The binder covers a mostly helical surface of a VapC family toxin from a type II toxin-antitoxin system, where aromatic and aliphatic side chains lie among charged and polar ones. The structures and outcomes described here all come from computation, and none has been measured.

Target sequence: MKRYVLDSYALIAYAKNEKGAEEVAGLLSKALHNEAELFLCVINWGEIYYITLRTQGKDKAELFRATLARYPITIVEANKELTLQAAQFKAFHKMSFADAFAAALAKNRKSVLVTGDKEFKSLESEIKINWL

Starting binder, a 65-residue minibinder: MNVEKELFIFRLELLSAIIEDLGDEESKKILKAADEILKKYKEAKEKGEDLDPIYKEARELLAQV

Here is the predicted structure of the unmutated complex.
């Protein structure tokens, strides 16, 4: 069974029907049929949550929380080992720390990172990327 | 309950939660339409009514986004 990490970009593209949305929808369908495993780092989850809370208010942020809990996506906690990997990526690559966690999860879980965020381009030698 | 059709509802919920109101008429119209469909879904589900018309509304709105 193939393993994929979604980042914030992938979820937002899916929700807004932007470029790559159909590919993400296909992965979600595969996960519902136990044909793929999908992961989201809790840091990237928290990024979407706090932005939603700040811009749309508590009711919308809680809607996001309740909705995502029903998706076939495993929210992966950030432990010290993952954080160390993320810190190493952040130290040598121009990206946000949140993006570094998505990359770290992909490496740690031997998963394909699903994103359209070009900041990940410098990591192609270290992790597999499915470009949206 | 068809799990594939529920993904249209989940996608509208996600869209409604995260879409930023940019102040333009298109964004406001989409958000209002999404919220209306979600309200219909909640009411129909509570009443045990047929959800197929609501799934179709959701799919059609998502195609426009």
């Amino acid at each position: 069974m193939k393993r994929y990490v979604l980042d914030s970009y992938a979820l937002i593209a899916y929700a807004k029907n932007e470029k790559g949305a159909e590919e993400v929808a296909g992965l979600l369908s595969k996960a519902l049929h136990n044909e793929a495993e999908l992961f989201l780092c809790v840091i990237n989850w928290g990024e979407i949550y706090y932005i939603t809370l700040r811009t749309q208010g508590k009711d919308k942020a809680e809607l996001f929380r309740a909705t995502l809990a029903r998706y076939p996506i495993t929210i992966v906690e950030a432990n010290k080992e993952l954080t160390l990997q993320a810190a190493q990526f952040k130290a040598f690559h121009k990206m946000s720390f949140a993006d570094a966690f998505a990359a770290a999860l992909a490496k740690n879980r031997k998963s394909v990172l699903v994103t359209g965020d070009k900041e990940f381009k410098s990591l192609e030698s270290e992790i597999k990327i499915n470009w949206l | 309950m068809n799990v594939e059709k529920e993904l249209f509802i989940f996608r509208l919920e996600l869209l409604s939660a995260i879409i930023e109101d940019l102040g333009d008429e298109e964004s406001k119209k989409i958000l209002k339409a999404a919220d209306e469909i979600l309200k219909k879904y909640k009411e129909a589900k509570e009443k045990g009514e047929d959800l197929d018309p609501i799934y179709k509304e959701a799919r059609e709105l998502l195609a426009q986004v």

The binder's first helix makes most of the initial contacts. Each design edits the current lead, at first the starting binder, and is compared with it.

## Positions 10, 14 and 63

What happens with F10T and L14K in the first helix and A63L in the third? The combination is predicted to be very harmful, leaving no reliable binding pose. The binder's Phe10 lies against target Arg70 and Tyr71, and its Leu14 against target Tyr14, Ala15 and Phe64. Shrinking one and charging the other probably spoils this largely hydrophobic fit. Position 63 has no lasting contact to lose.

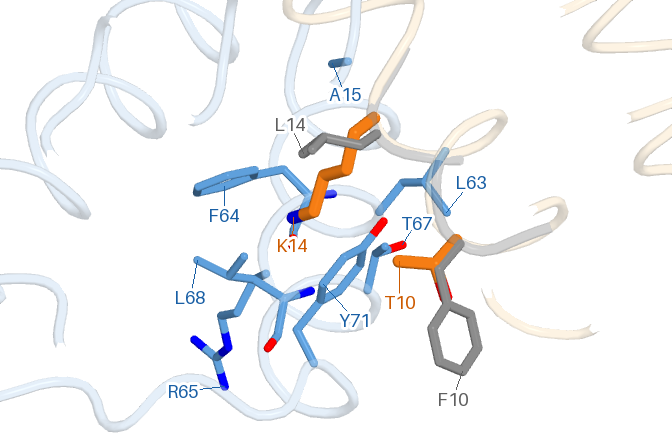
L14K and F10T overlaid on the earlier pose near target Phe64 and Tyr71, with old side chains gray, new ones orange and target residues blue. Each close-up shows one of several predicted models, with close polar atoms joined by dashes; some don't hold up in repeat predictions, and the text doesn't count them.

## Positions 3, 7 and 11

How do the first-helix edits V3I, L7R and R11L fare? They are predicted to be strongly deleterious, and the pose becomes uncertain. Binder Val3 and Leu7 rest on target Leu32, an unpromising partner for arginine. Binder Arg11 hydrogen-bonds with target Tyr14, Asn17 and Tyr71, and a leucine side chain cannot form such bonds. Either mismatch could be responsible.

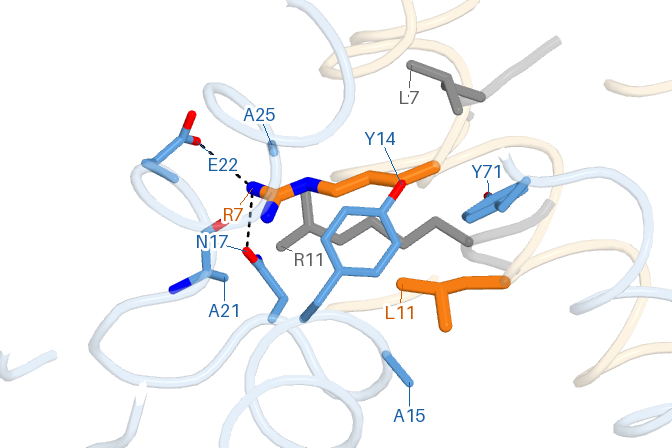
L7R and R11L, with target Tyr14, Asn17, Glu22 and Tyr71.

## Positions 10, 17, 31 and 62

What about F10L, A17L, L31A and L62I, spread across all three helices? This set is predicted to be harmful, with no dependable pose. Binder Phe10 gives up its ring, and leucine may be too bulky where binder Ala17 meets target Leu63 and Phe64. The original Leu31 and Leu62 only graze the target.

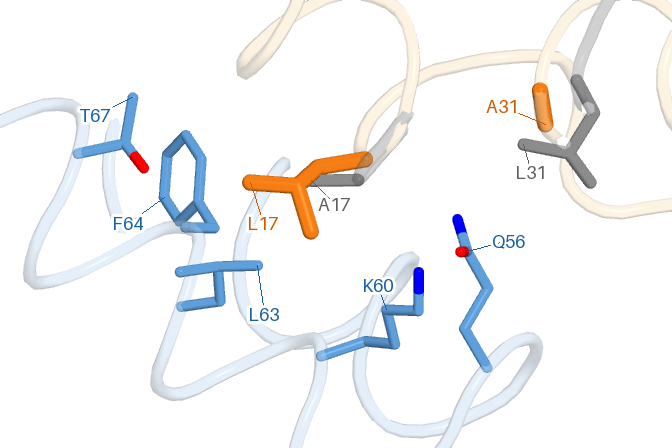
A17L and L31A near target Lys60, Leu63 and Phe64.

## Position 62

What does L62I do alone? The edit is predicted to be highly beneficial, and this design becomes the current lead. In the binder's third helix, Leu62 only brushes target Asn17, while Ile62 makes a backbone hydrogen bond to it. The different branching may reposition the end of the helix, although that is a small change to explain so large a gain.

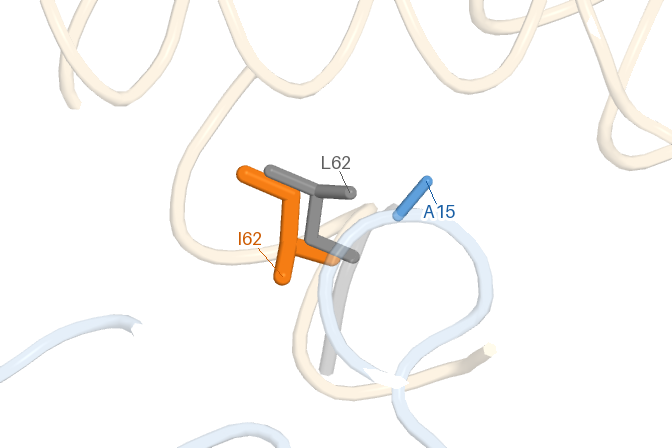
L62I beside target Ala15.

## Positions 16, 18 and 22

How does the binder take S16T and I18L, late in the first helix, with L22P in the following loop? Together they are predicted to be deleterious. Binder residue 18 moves from target Ile12 and Ala15 to Ile48 and Phe64, and new backbone hydrogen bonds reach target Gln56. However, Thr16 keeps only the backbone bond to target Lys60, losing the one from serine's side chain. Pro22 makes no steady contact but could strain the loop.

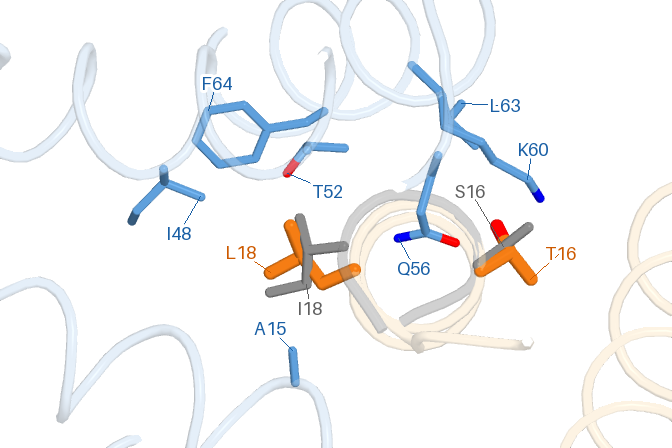
I18L and S16T among target Ile48, Gln56, Lys60 and Phe64.

## Position 35

What follows from D35V in the second helix? This single edit is predicted to be severely harmful. Binder Asp35 forms a salt bridge with target Lys60, which uncharged valine cannot replace. The hydrogen bond from binder Ser16 to that lysine also disappears, suggesting that the aspartate holds Lys60 in place.

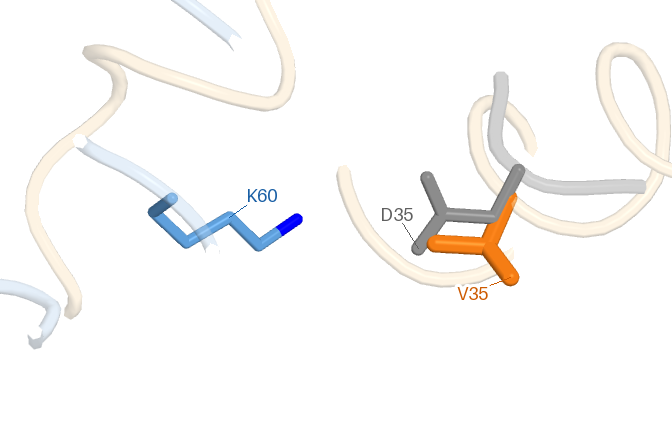
D35V and target Lys60.

## Positions 20 and 53

Do E20D in the first loop and P53E in the third helix make a difference? The pair is predicted to be harmful. Either acid at binder position 20 just skims target Thr55 and Gln56, and position 53 stays clear of the interface. Binder Glu4 even gains contact with target His33, so the contacts do not explain the decline.

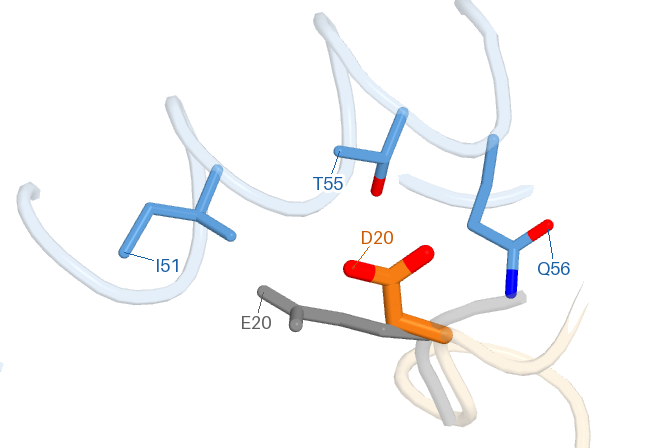
E20D near target Ile51, Thr55 and Gln56.

## Positions 3, 20, 23 and 41

And if E20D comes with V3A, G23E and Y41S? The four are predicted to be helpful, and all carry forward into the current lead. This time binder Asp20 forms a salt bridge with target Lys16. Along the first helix, Leu7 gains target Tyr71, Glu13 gains Leu63 and Leu14 gains Thr67, while some other contacts fade. Binder Ala3 only brushes target Leu32, and positions 23 and 41 have no steady partners. The bridge is a plausible contributor, but no edit is isolated.

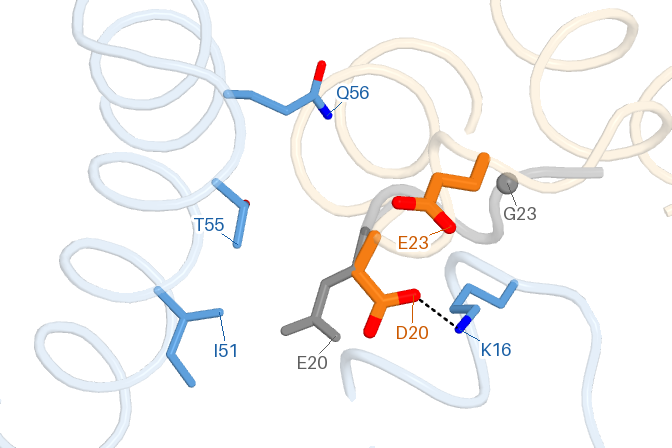
E20D and G23E, with target Lys16, Thr55 and Gln56.

## Position 13

What is the effect of E13N in the first helix? It is predicted to be deleterious. Binder Glu13 leans on target Leu63 and Thr67, hydrogen-bonds to Thr67 and pairs with Arg70. The shorter, uncharged asparagine merely touches Thr67, so both reach and charge seem to matter.

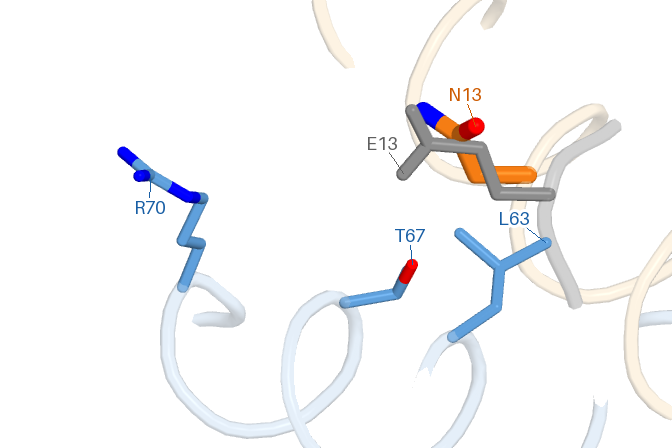
E13N facing target Leu63, Thr67 and Arg70.

## Positions 3, 4, 11 and 14

Where do A3S, E4A, R11M and L14V take the first helix? The result is predicted to be very harmful, and no convincing pose emerges. Alanine cannot supply binder Glu4's hydrogen bond to target Ser29. Methionine lacks the polar tip of binder Arg11, which in the current lead also forms a salt bridge with target Glu22. Valine may be too short to match binder Leu14 against target Tyr14, Phe64, Thr67 and Tyr71.

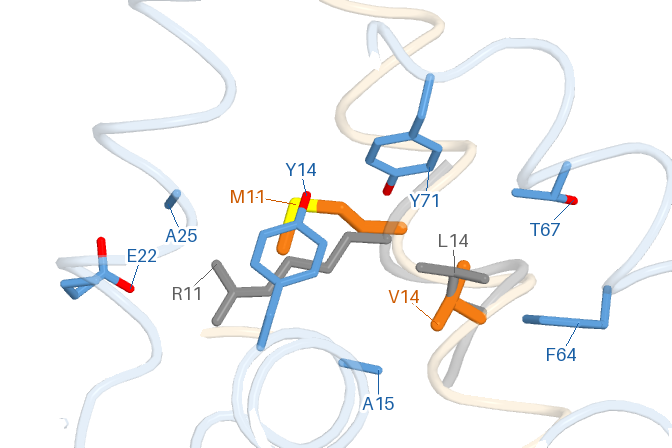
R11M and L14V overlaid on the earlier pose, with target Tyr14, Glu22, Phe64 and Tyr71.

## Positions 26, 50 and 60

What comes of E26K in the second helix, D50S in a loop and E60D in the third helix? They are predicted to be neutral, and the current lead stays. None of these binder positions holds a steady contact before or after, which may be why even a charge reversal is tolerated.

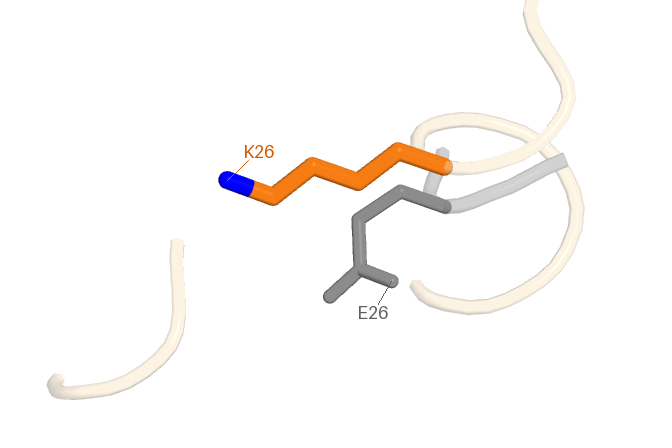
E26K, with no target residue close enough to be drawn.

## Positions 10 and 11

How do F10W and R11I work side by side? The pair is predicted to be strongly deleterious, with no trustworthy pose. Tryptophan keeps an aromatic ring at binder position 10, whereas isoleucine offers none of Arg11's charge or side-chain hydrogen bonding. Every design that makes position 11 hydrophobic does badly, though always alongside other edits.

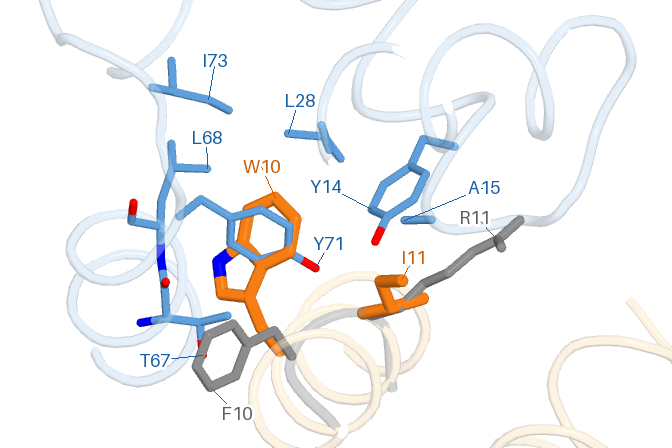
R11I and F10W overlaid on the earlier pose near target Tyr14, Thr67 and Tyr71.

## Positions 8 and 18

What if I18L is paired with F8I, also in the first helix? These edits are predicted to be beneficial, and both join the current lead. Binder Leu18 again reaches target Ile48 in place of Ile12 and Ala15, perhaps a better hydrophobic fit, while position 8 has no steady contact. Elsewhere, binder Glu4 picks up target His33, and Phe10 loses a backbone hydrogen bond to target Tyr71. The earlier setback with I18L may therefore stem from S16T or L22P.

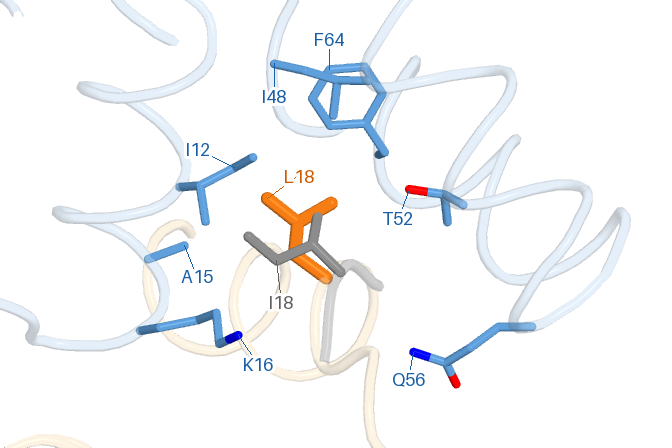
I18L among target Ile12, Ala15, Ile48 and Phe64.

## Positions 3, 18 and 35

What happens when A3V and L18I restore starting residues, together with D35S? The trio is predicted to be harmful. Binder position 3 touches target Leu32 either way, and Ile18 returns from target Ile48 to Ile12 and Ala15. Ser35, like valine before it, loses the salt bridge to target Lys60, a likely part of the cost.

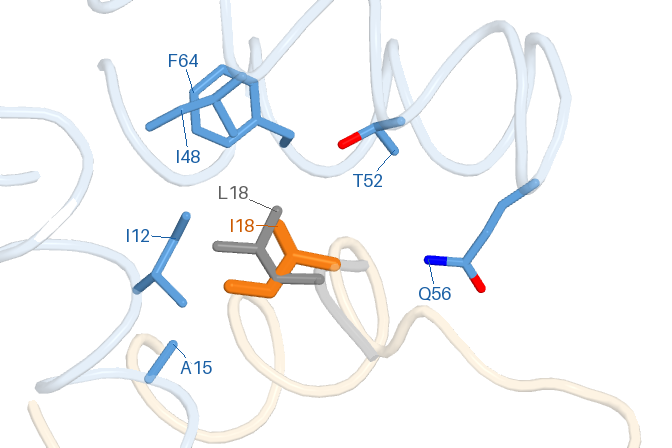
L18I with target Ile12, Ala15 and Ile48.

## Positions 6, 9 and 10

How does F10W fare with its helix neighbors E6N and I9F? All three together are predicted to be helpful, and they enter the current lead. Binder Trp10 keeps phenylalanine's contacts with target Arg70 and Tyr71, though not Thr67, and positions 6 and 9 have no steady partners. The larger ring may cover those residues better, but the contacts show no clear gain. Tryptophan can evidently fit, which points to R11I as the earlier problem.

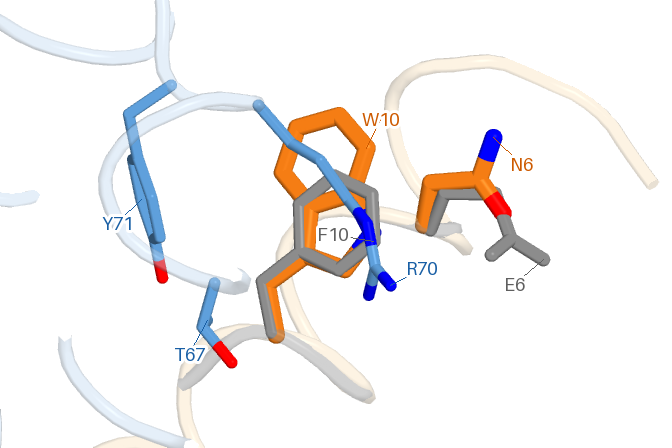
F10W and E6N, with target Thr67, Arg70 and Tyr71.

## Positions 4, 17, 20 and 35

What do E4F, A17R, D20M and D35E do? They are predicted to be severely deleterious, leaving the pose unresolved. Phenylalanine cannot keep binder Glu4's hydrogen bond to target Ser29, nor methionine the bridge from binder Asp20 to target Lys16. Arginine probably crowds the spot where binder Ala17 meets target Phe64. Glu35 retains its charge, and its separate effect is unknown.

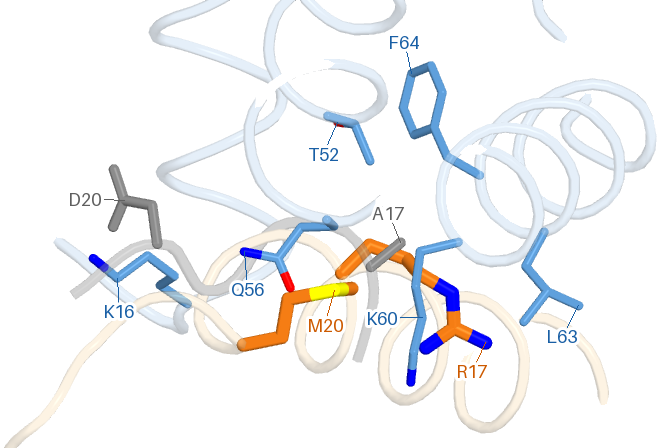
A17R and D20M near target Lys16, Gln56, Lys60 and Phe64.

## The resulting binder

The best design overall carries V3A, E6N, F8I, I9F, F10W, I18L, E20D, G23E, Y41S and L62I. It is predicted to be far better than the start, with a confidently modelled interface.

Final sequence: MNAEKNLIFWRLELLSALIDDLEDEESKKILKAADEILKKSKEAKEKGEDLDPIYKEARELIAQV

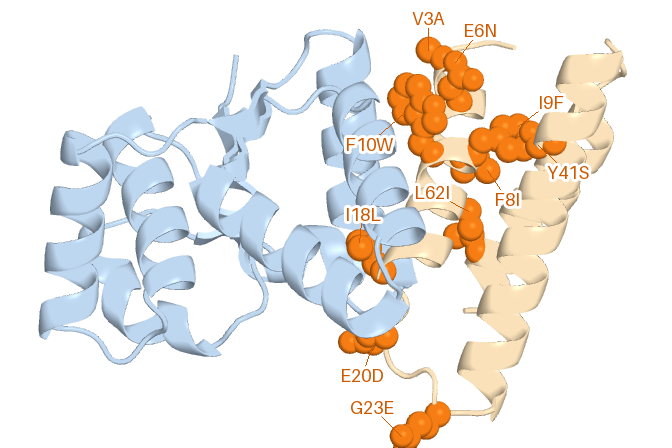
The whole final complex, with the target pale blue, the binder pale orange and side chains that differ from the start as orange spheres.

The predictions favor a first helix with a hydrophobic face: Leu7 against target Leu32 and Tyr71, an aromatic residue at 10 against Arg70 and Tyr71, Leu14 against Tyr14 and Phe64, a small Ala17 beside Phe64, and Leu18 reaching Ile48.

Around that face they favor matched polar partners. Binder Arg11 serves target Tyr14, Asn17 and Glu22, while binder Glu13, Asp20 and Asp35 pair with target Arg70, Lys16 and Lys60, respectively. Binder Ser16 also bonds to Lys60, and Glu4 to target Ser29. Single edits give the clearest support to Glu13, Asp35 and Ile62, which sits by target Asn17.

The models argue against removing the charge at binder positions 13 and 35. Less directly, since these edits come in groups, they also disfavor a hydrophobic residue at 11, a charge at 7 or 14, a smaller side chain at 10 or 14, and bulk at 17.